Client: A lone tryptophan stands out in this site on bacteriohemerythrin, an iron-containing protein from Hydrogenophaga.
The target sequence: MHPTHPHLPEGMRTGDERMDSTHDGFMDLMQTLRDTPPTERLPAYDALVRHTEAHFAQEEQWMAELGLPPQNCHAGQHANVLETLHEVGKRARQGDLGLIERMLDALDEWFALHVVAMDSALADALRAHAAAQSEAARARSSVLSTLP
The starting minibinder: DIIEIYIYLMIGAHSPKGRKKLKEAIKKSKISKEIKEILLEVIDEGFDPDPVFNDLREILRALRKEAEYGEDMSDEEREENIELIKRKLKRLRQ

Structure prediction before any mutation:
């Protein structure tokens, strides 16, 4: 957990500790890439790709637990980003290392909008789901406690 | 370069700054003038990059095929590829 990490603006925190921690990790890797000389970026770029794959898979697992269909706009943005990350990585390995910088610029713009619009909504849905499950469990416990 | 169109079309089109970069990448590219004009028109009219992401992938696949294999394509194959691009771009406008 990264409760004191200053990377995310307050308006971008979703309130879900798991999600916010992963977003902090994403921002850390983005910053690491920007601080790395362009000719040395590939290992950090691969780390960003792996982090992003895990991050999106976790969010899509949460969507599935909430009953969302697999083909939704949130998962669609995830798929677009991953496909683009993989293509840029392929071209960078072929020598076009300047594409990593352009990818970082696009990711910065996209990430801020994605988190505020879609990840915040997912976090809200997860809290509502957890609250509904707690109320159902409390009601069952109350019924059981009134039995002889 | 087609890869810059790829970046800005797939992930950058969500913001005004990204859409500006997309238009710049299209203008600099070596794709045909006819396709450039249609792409720029679609962007200016506005489109939703999320609900049509399958069409975006098909469009990008066709543009990439033209860029990477265009010299190896017969005239018929190239014409079919260009027509596919036009058809998919028209659907983005709706």
């Amino acid at each position: 957990m990264h409760p004191t990490h200053p990377h995310l603006p307050e308006g971008m925190r979703t309130g879900d500790e798991r999600m916010d921690s992963t977003h902090d990790g994403f921002m850390d890797l983005m910053q690491t890439l920007r601080d790395t000389p362009p000719t040395e970026r590939l290992p950090a770029y691969d780390a960003l790709v792996r982090h992003t794959e895990a991050h999106f898979a976790q969010e899509e697992q949460w969507m599935a637990e909430l009953g969302l269909p697999p083909q939704n706009c949130h998962a669609g943005q995830h798929a677009n980003v991953l496909e683009t990350l993989h293509e840029v990585g392929k071209r960078a390995r072929q020598g076009d290392l300047g594409l990593i910088e352009r990818m970082l610029d696009a990711l910065d713009e996209w990430f801020a909008l994605h988190v505020v619009a879609m990840d915040s909504a997912l976090a809200d849905a997860l809290r509502a789901h957890a609250a509904a499950q707690s109320e159902a469990a409390r009601a069952r416990s109350s019924v059981l406690s009134t039995l002889p | 370069d087609i890869i810059e169109i790829y970046i800005y079309l797939m992930i950058g089109a969500h913001s005004p700054k990204g859409r500006k970069k997309l238009k710049e990448a299209i203008k600099k590219s070596k794709i045909s003038k006819e396709i450039k004009e249609i792409l720029l028109e679609v962007i200016d009219e506005g489109f939703d990059p999320d609900p049509v992401f399958n069409d975006l992938r098909e469009i990008l696949r066709a543009l990439r095929k033209e860029a990477e294999y265009g010299e190896d394509m017969s005239d018929e194959e190239r014409e079919e590829n260009i027509e596919l691009i036009k058809r998919k771009l028209k659907r983005l406008r709706q």
How do they meet?

Consultant: The binder's first helix lays Ile3, Ile7 and Ile11 against a helical face that includes the target's Val81, Val88, Leu99 and Met103. That face also carries Trp110 and several charged residues. All structures and outcomes here are computed, with each effect coming from a comparison of predicted interfaces rather than a measurement.

Client: Categorise these binder substitutions together: glutamate 4 to serine, methionine 10 to tyrosine and glutamate 68 to serine.

Consultant: Strongly affinity-reducing, as predicted against the start, which remains the current lead. Tyr10 adds a hydrogen bond to the target's Glu83, but the serines give up salt bridges to its Arg102 and Arg91. One new hydrogen bond may be poor compensation.

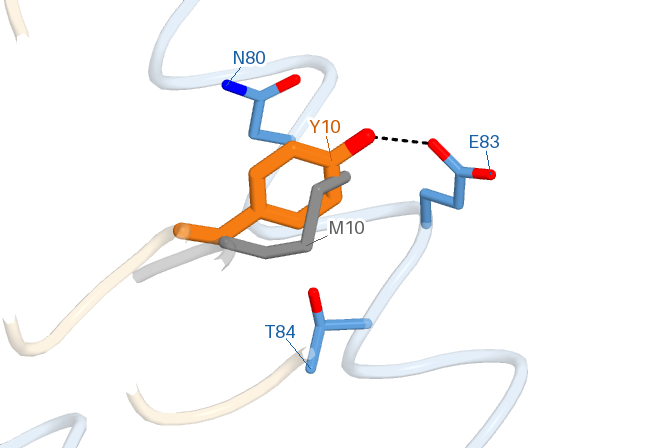
Methionine 10 to tyrosine near the target's Asn80, Glu83 and Thr84, with the old side chain gray, the new one orange and target residues blue. Only one of the repeated predictions is pictured each time, with dashes for its possible hydrogen bonds; the text follows the consensus of the predictions, so the two can differ.

Client: Classify the effect of isoleucine 11 to valine, phenylalanine 53 to tyrosine and arginine 57 to lysine.

Consultant: Enhancing, by prediction, so this mutant becomes the current lead. Though smaller, Val11 keeps the target's Val81, Met103, Ala106 and Leu107 and adds Thr84 and Trp110, perhaps letting the helix settle more snugly. Tyr53 leaves the target's Gly76, and Lys57 keeps the bridge to its Glu83 but loses the hydrogen bond to Asn80.

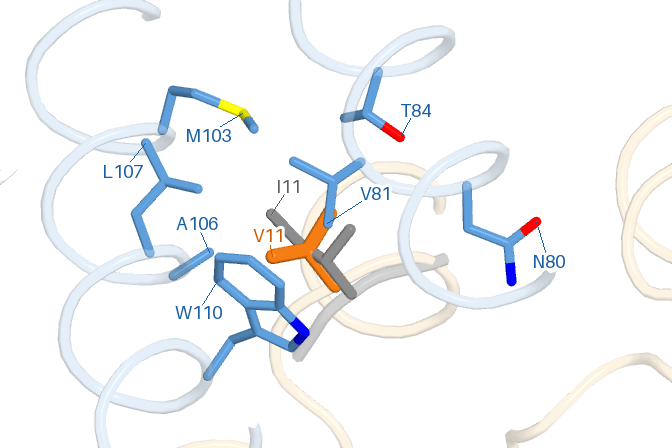
Isoleucine 11 to valine among the target's Val81, Met103, Leu107 and Trp110.

Client: Tell me whether tyrosine 6 to glutamate, serine 15 to proline and arginine 64 to lysine affect binding.

Consultant: They seem to: predicted binding weakens, so the lead stays. Glu6 only grazes the target's Thr84, where the ring rested, and brings negative charge near its Glu83 and Glu87. Pro15 touches the target's Glu109 and Leu113 but cannot donate serine's hydrogen bond.

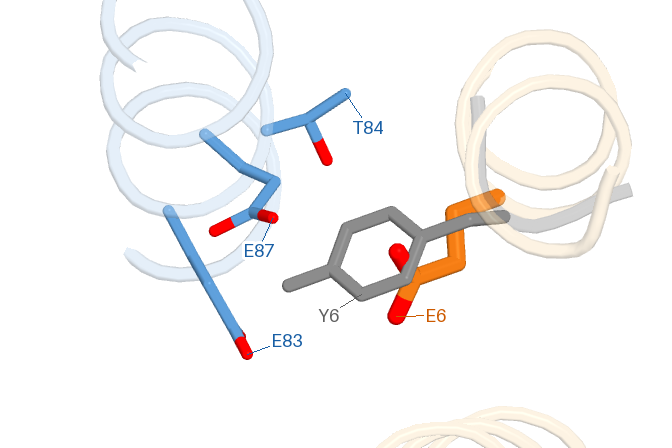
Tyrosine 6 to glutamate beside the target's Glu83, Thr84 and Glu87.

Client: Do isoleucine 7 to methionine, methionine 10 to glutamine and valine 11 to alanine make a better binder?

Consultant: No, a far worse one is predicted, with no reliable placement on the target. In the lead, Ile7 and Val11 fill the hydrophobic patch around the target's Met103. Swapping both branched side chains plausibly undoes that fit.

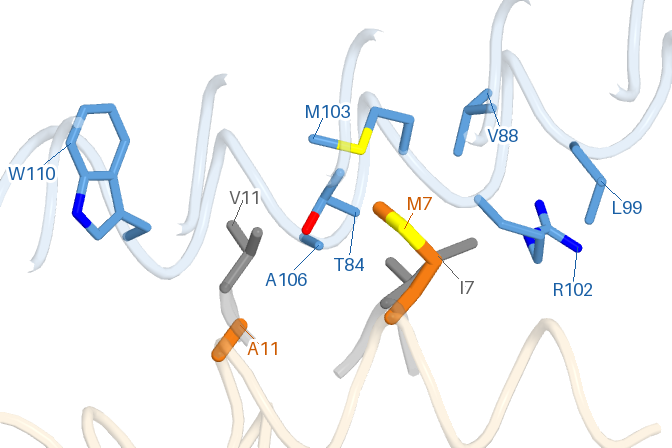
Isoleucine 7 to methionine and valine 11 to alanine, overlaid on the earlier pose near the target's Val88, Met103 and Trp110.

Client: Categorise tyrosine 6 to methionine, methionine 10 to tryptophan and valine 11 to phenylalanine.

Consultant: Strongly affinity-reducing in the prediction. Met6 and Trp10 still meet the target's Thr84 and Asn80 respectively, while Phe11 loses its Leu107. The ring may be too large to sit deeply, though such modest contact changes hardly explain the drop.

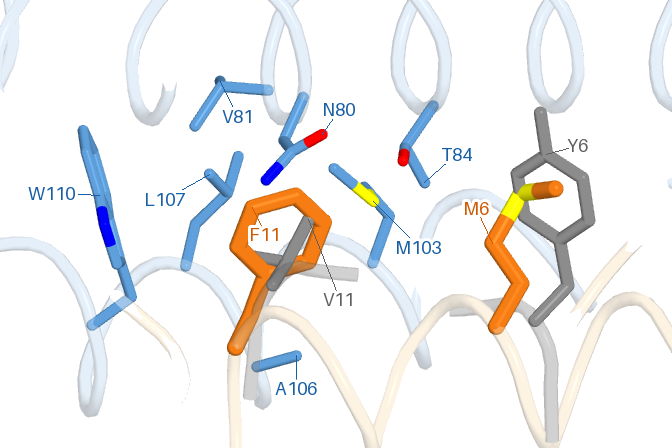
Valine 11 to phenylalanine and tyrosine 6 to methionine near the target's Thr84, Leu107 and Trp110.

Client: How would you classify lysine 17 to arginine, arginine 64 to leucine and lysine 88 to histidine?

Consultant: As enhancing, in the prediction, and all three carry forward. Arg17 preserves the salt bridge to the target's Glu109. Leu64 removes a positive charge near the target's Arg91, which may relieve repulsion. Neither it nor His88 makes a steady contact, and two salt bridges vanish elsewhere, so the cause is uncertain.

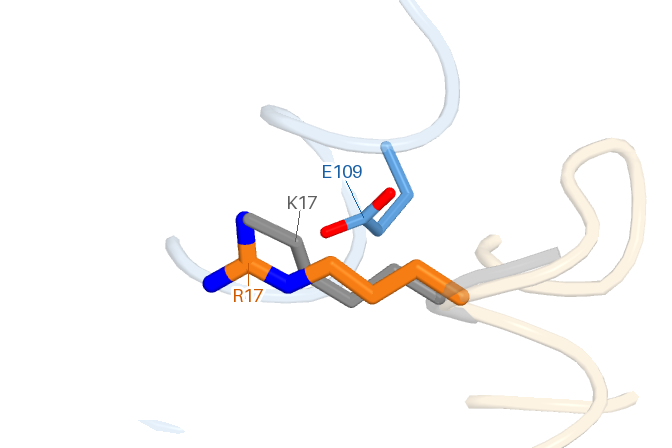
Lysine 17 to arginine beside the target's Glu109.

Client: Tell me whether valine 11 to isoleucine, histidine 14 to phenylalanine and arginine 17 to glutamate affect binding.

Consultant: They don't appear to: predicted binding is about level, and the lead stands. Ile11 and Phe14 keep their predecessors' contacts. Glu17 turns the bridge with the target's Glu109 into a pairing of like charges, so either that bridge matters little or the other substitutions compensate.

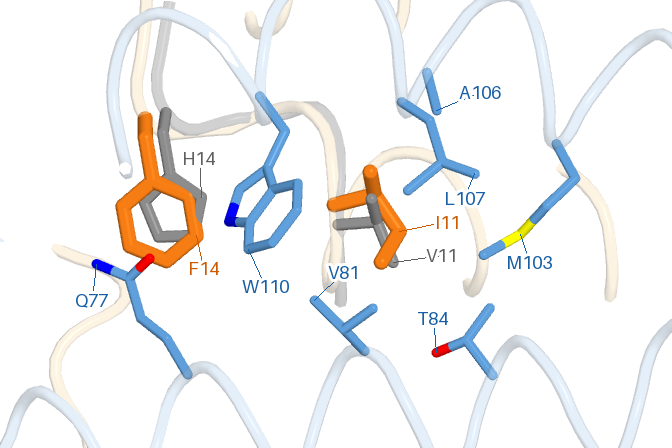
Valine 11 to isoleucine and histidine 14 to phenylalanine near the target's Gln77, Met103 and Trp110.

Client: Do tyrosine 6 to arginine, histidine 14 to tyrosine and arginine 61 to tyrosine improve the binder?

Consultant: No, it is predicted to be far worse. Arg6 bridges to the target's Glu83, which Tyr61 just brushes, but the binder shifts. Its Ile7 leaves the target's Thr84, Met10 leaves Asn80, and position 14 loses Trp110. The new bridge seems not to repay that lost packing.

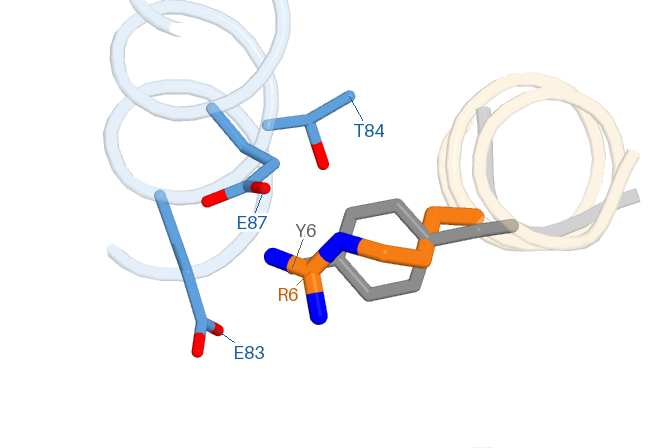
Tyrosine 6 to arginine beside the target's Glu83, Thr84 and Glu87.

Client: Categorise glutamate 4 to arginine, tyrosine 6 to phenylalanine and tyrosine 8 to asparagine.

Consultant: Predicted to be strongly affinity-reducing, with no dependable bound arrangement. Arg4 would bring positive charge to the target's Arg102, and Asn8 removes a ring that lay against its Ala106. Phe6 drops only a hydroxyl, but cannot be cleared of blame.

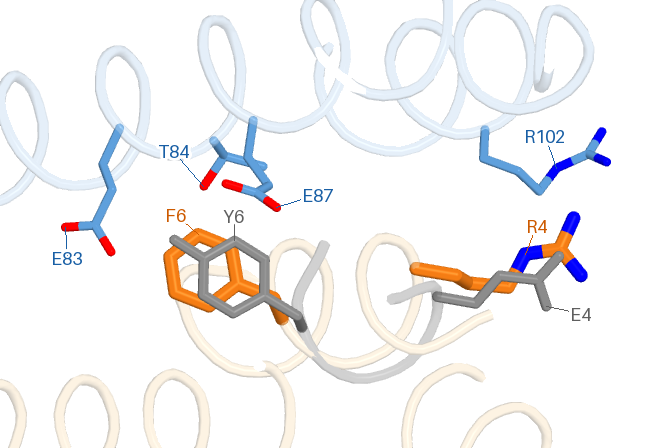
Tyrosine 6 to phenylalanine and glutamate 4 to arginine, overlaid on the earlier pose near the target's Thr84 and Arg102.

Client: Classify isoleucine 7 to tyrosine with arginine 17 to glutamate.

Consultant: Highly detrimental, by prediction, and the docking becomes uncertain. Glu17 was tolerated in another mutant, so suspicion falls on Tyr7. Its ring probably cannot fit where isoleucine sits, among the target's Thr84, Val88, Arg102 and Met103.

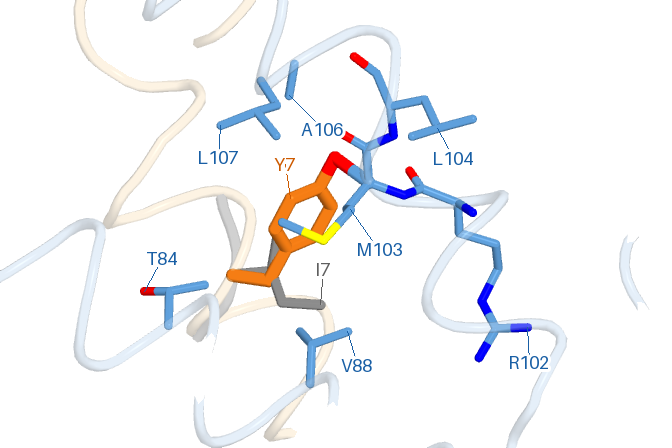
Isoleucine 7 to tyrosine among the target's Thr84, Val88, Arg102 and Met103.

Client: Tell me whether isoleucine 7 to alanine, glycine 18 to alanine and tyrosine 53 to phenylalanine affect binding.

Consultant: They seem to: predicted binding weakens sharply, and no convincing pose emerges. Ala7 would leave isoleucine's space largely empty. Ala18 also adds bulk where glycine skims the target's Glu109, while Tyr53 had no steady contact to lose.

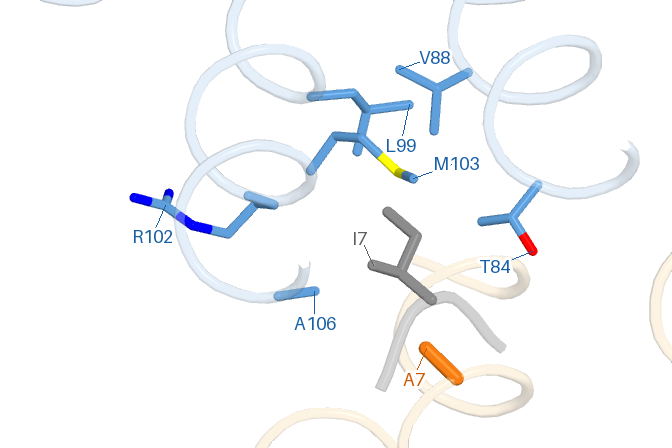
Isoleucine 7 to alanine, overlaid on the earlier pose near the target's Val88, Leu99 and Met103.

Client: Do isoleucine 7 to threonine and histidine 14 to arginine make a better binder?

Consultant: No, the prediction is much worse. Thr7 is branched like isoleucine but smaller and polar, keeping the target's Thr84 and Met103 while losing Val88 and Arg102. Arg14 keeps the target's Gln77 but loses Trp110. Either loss of packing could be responsible.

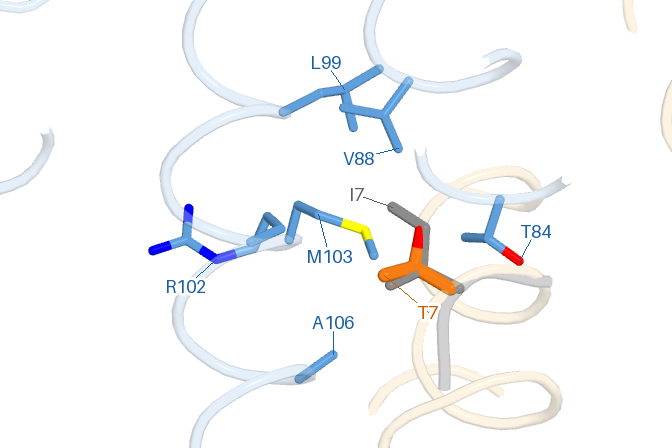
Isoleucine 7 to threonine near the target's Thr84, Val88 and Met103.

Client: Categorise tyrosine 6 to tryptophan, lysine 57 to leucine and leucine 64 to threonine.

Consultant: Affinity-reducing, as modelled. Trp6 gains a hydrogen bond to the target's Thr84 and contact with its Glu87, Leu57 grazes its Glu83, and Thr64 stays clear. The contacts don't explain the decline.

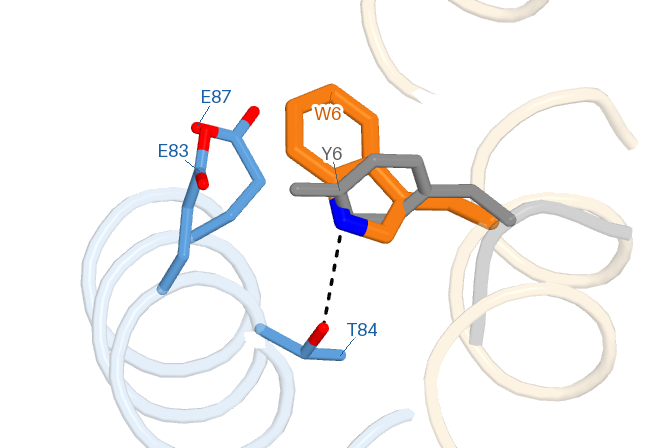
Tyrosine 6 to tryptophan beside the target's Glu83, Thr84 and Glu87.

Client: Classify isoleucine 3 to valine, glutamate 4 to arginine and histidine 14 to alanine.

Consultant: Highly detrimental in the prediction, with no trustworthy pose. Val3 shortens a side chain resting on the target's Arg91 and Leu99, Arg4 again confronts its Arg102, and Ala14 removes the ring against its Gln77 and Trp110. All three could contribute.

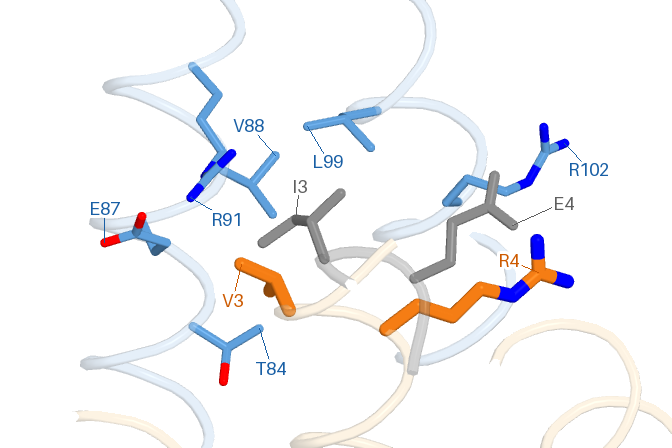
Isoleucine 3 to valine and glutamate 4 to arginine, overlaid on the earlier pose near the target's Arg91, Leu99 and Arg102.

Client: Tell me whether isoleucine 3 to histidine, isoleucine 7 to phenylalanine and tyrosine 53 to glutamine affect binding.

Consultant: They seem to: predicted binding falls steeply, and the binder's placement is unresolved. His3 would put a polar ring by the target's Leu99, and Phe7 may crowd its Met103, as tyrosine might. Position 53 had no lasting contact, making it a weaker suspect.

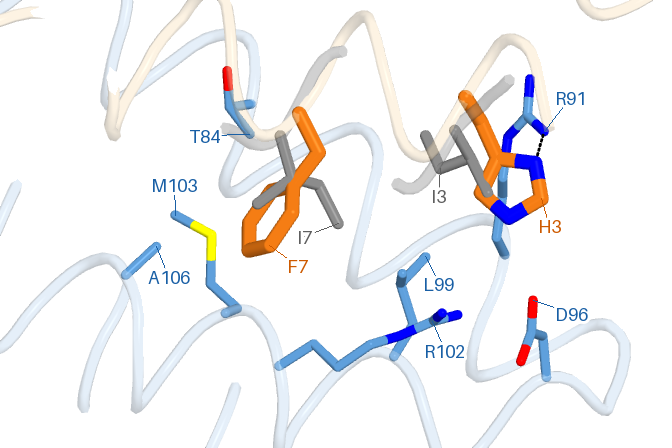
Isoleucine 7 to phenylalanine and isoleucine 3 to histidine near the target's Arg91, Leu99 and Met103.

Client: Do histidine 14 to glutamine, tyrosine 53 to methionine and lysine 57 to arginine improve the binder?

Consultant: No, a worse one is expected. Arg57 reaches the target's Asn80, and Met53 stays away. Gln14 hydrogen-bonds to the target's Gln77 but gives up Trp110, suggesting that ring packing is worth more there.

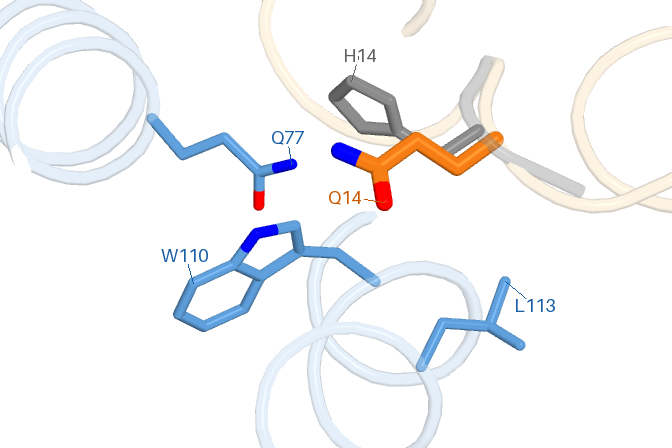
Histidine 14 to glutamine near the target's Gln77, Trp110 and Leu113.

Client: Categorise histidine 14 to tyrosine with lysine 57 to arginine.

Consultant: Affinity-enhancing, by prediction, making this the current lead. Tyr14 keeps the target's Gln77 and Trp110 with a larger ring, while Arg57 has no steady contact. The binder's Tyr8 gains the target's Asp105, and the binder's Arg91 bridges to the target's Glu83. Tyr14 may help, but its earlier appearance in the shifted mutant suggests that context matters.

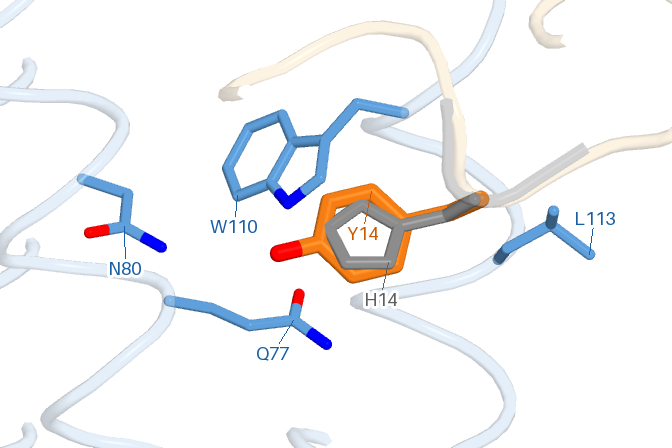
Histidine 14 to tyrosine near the target's Gln77, Asn80, Trp110 and Leu113.

Client: Which design is best overall?

Consultant: That one, predicted to be far better than the start, with a confidently modelled interface. It carries Val11, Tyr14, Arg17, Tyr53, Leu64 and His88, and position 57 is back to arginine.
Its sequence: DIIEIYIYLMVGAYSPRGRKKLKEAIKKSKISKEIKEILLEVIDEGFDPDPVYNDLREILRALLKEAEYGEDMSDEEREENIELIKRHLKRLRQ

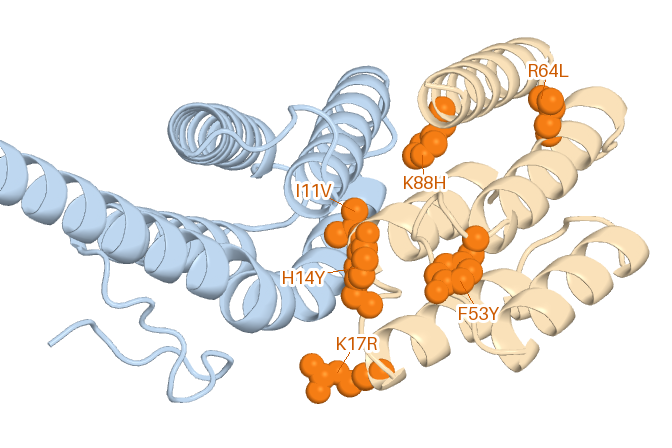
The final complex, with the target pale blue, the binder pale orange and side chains differing from the start as orange spheres.

Client: What does this target want from a binder?

Consultant: The predictions favor branched hydrophobic side chains along the first helix: Ile3 on the target's Leu99, Ile7 between its Val88 and Met103, and valine or isoleucine at 11, reaching its Leu107 and Trp110. They also favor an aromatic ring at 14 against that tryptophan, and keeping the binder's Tyr6, Tyr8 and Met10.

At the rim, the binder's Ser15, Arg17 and Lys21 meet the target's Glu109, though the charge at 17 seems negotiable. The binder's fifth helix adds salt bridges to the target's Glu83, Glu87 and Arg91.

Substitutions always come in groups here, so individual roles are inferred. Still, the predictions argue against replacing Ile7, putting alanine or a ring at 11, placing arginine at 4 opposite the target's Arg102, or trading close packing for an extra polar contact.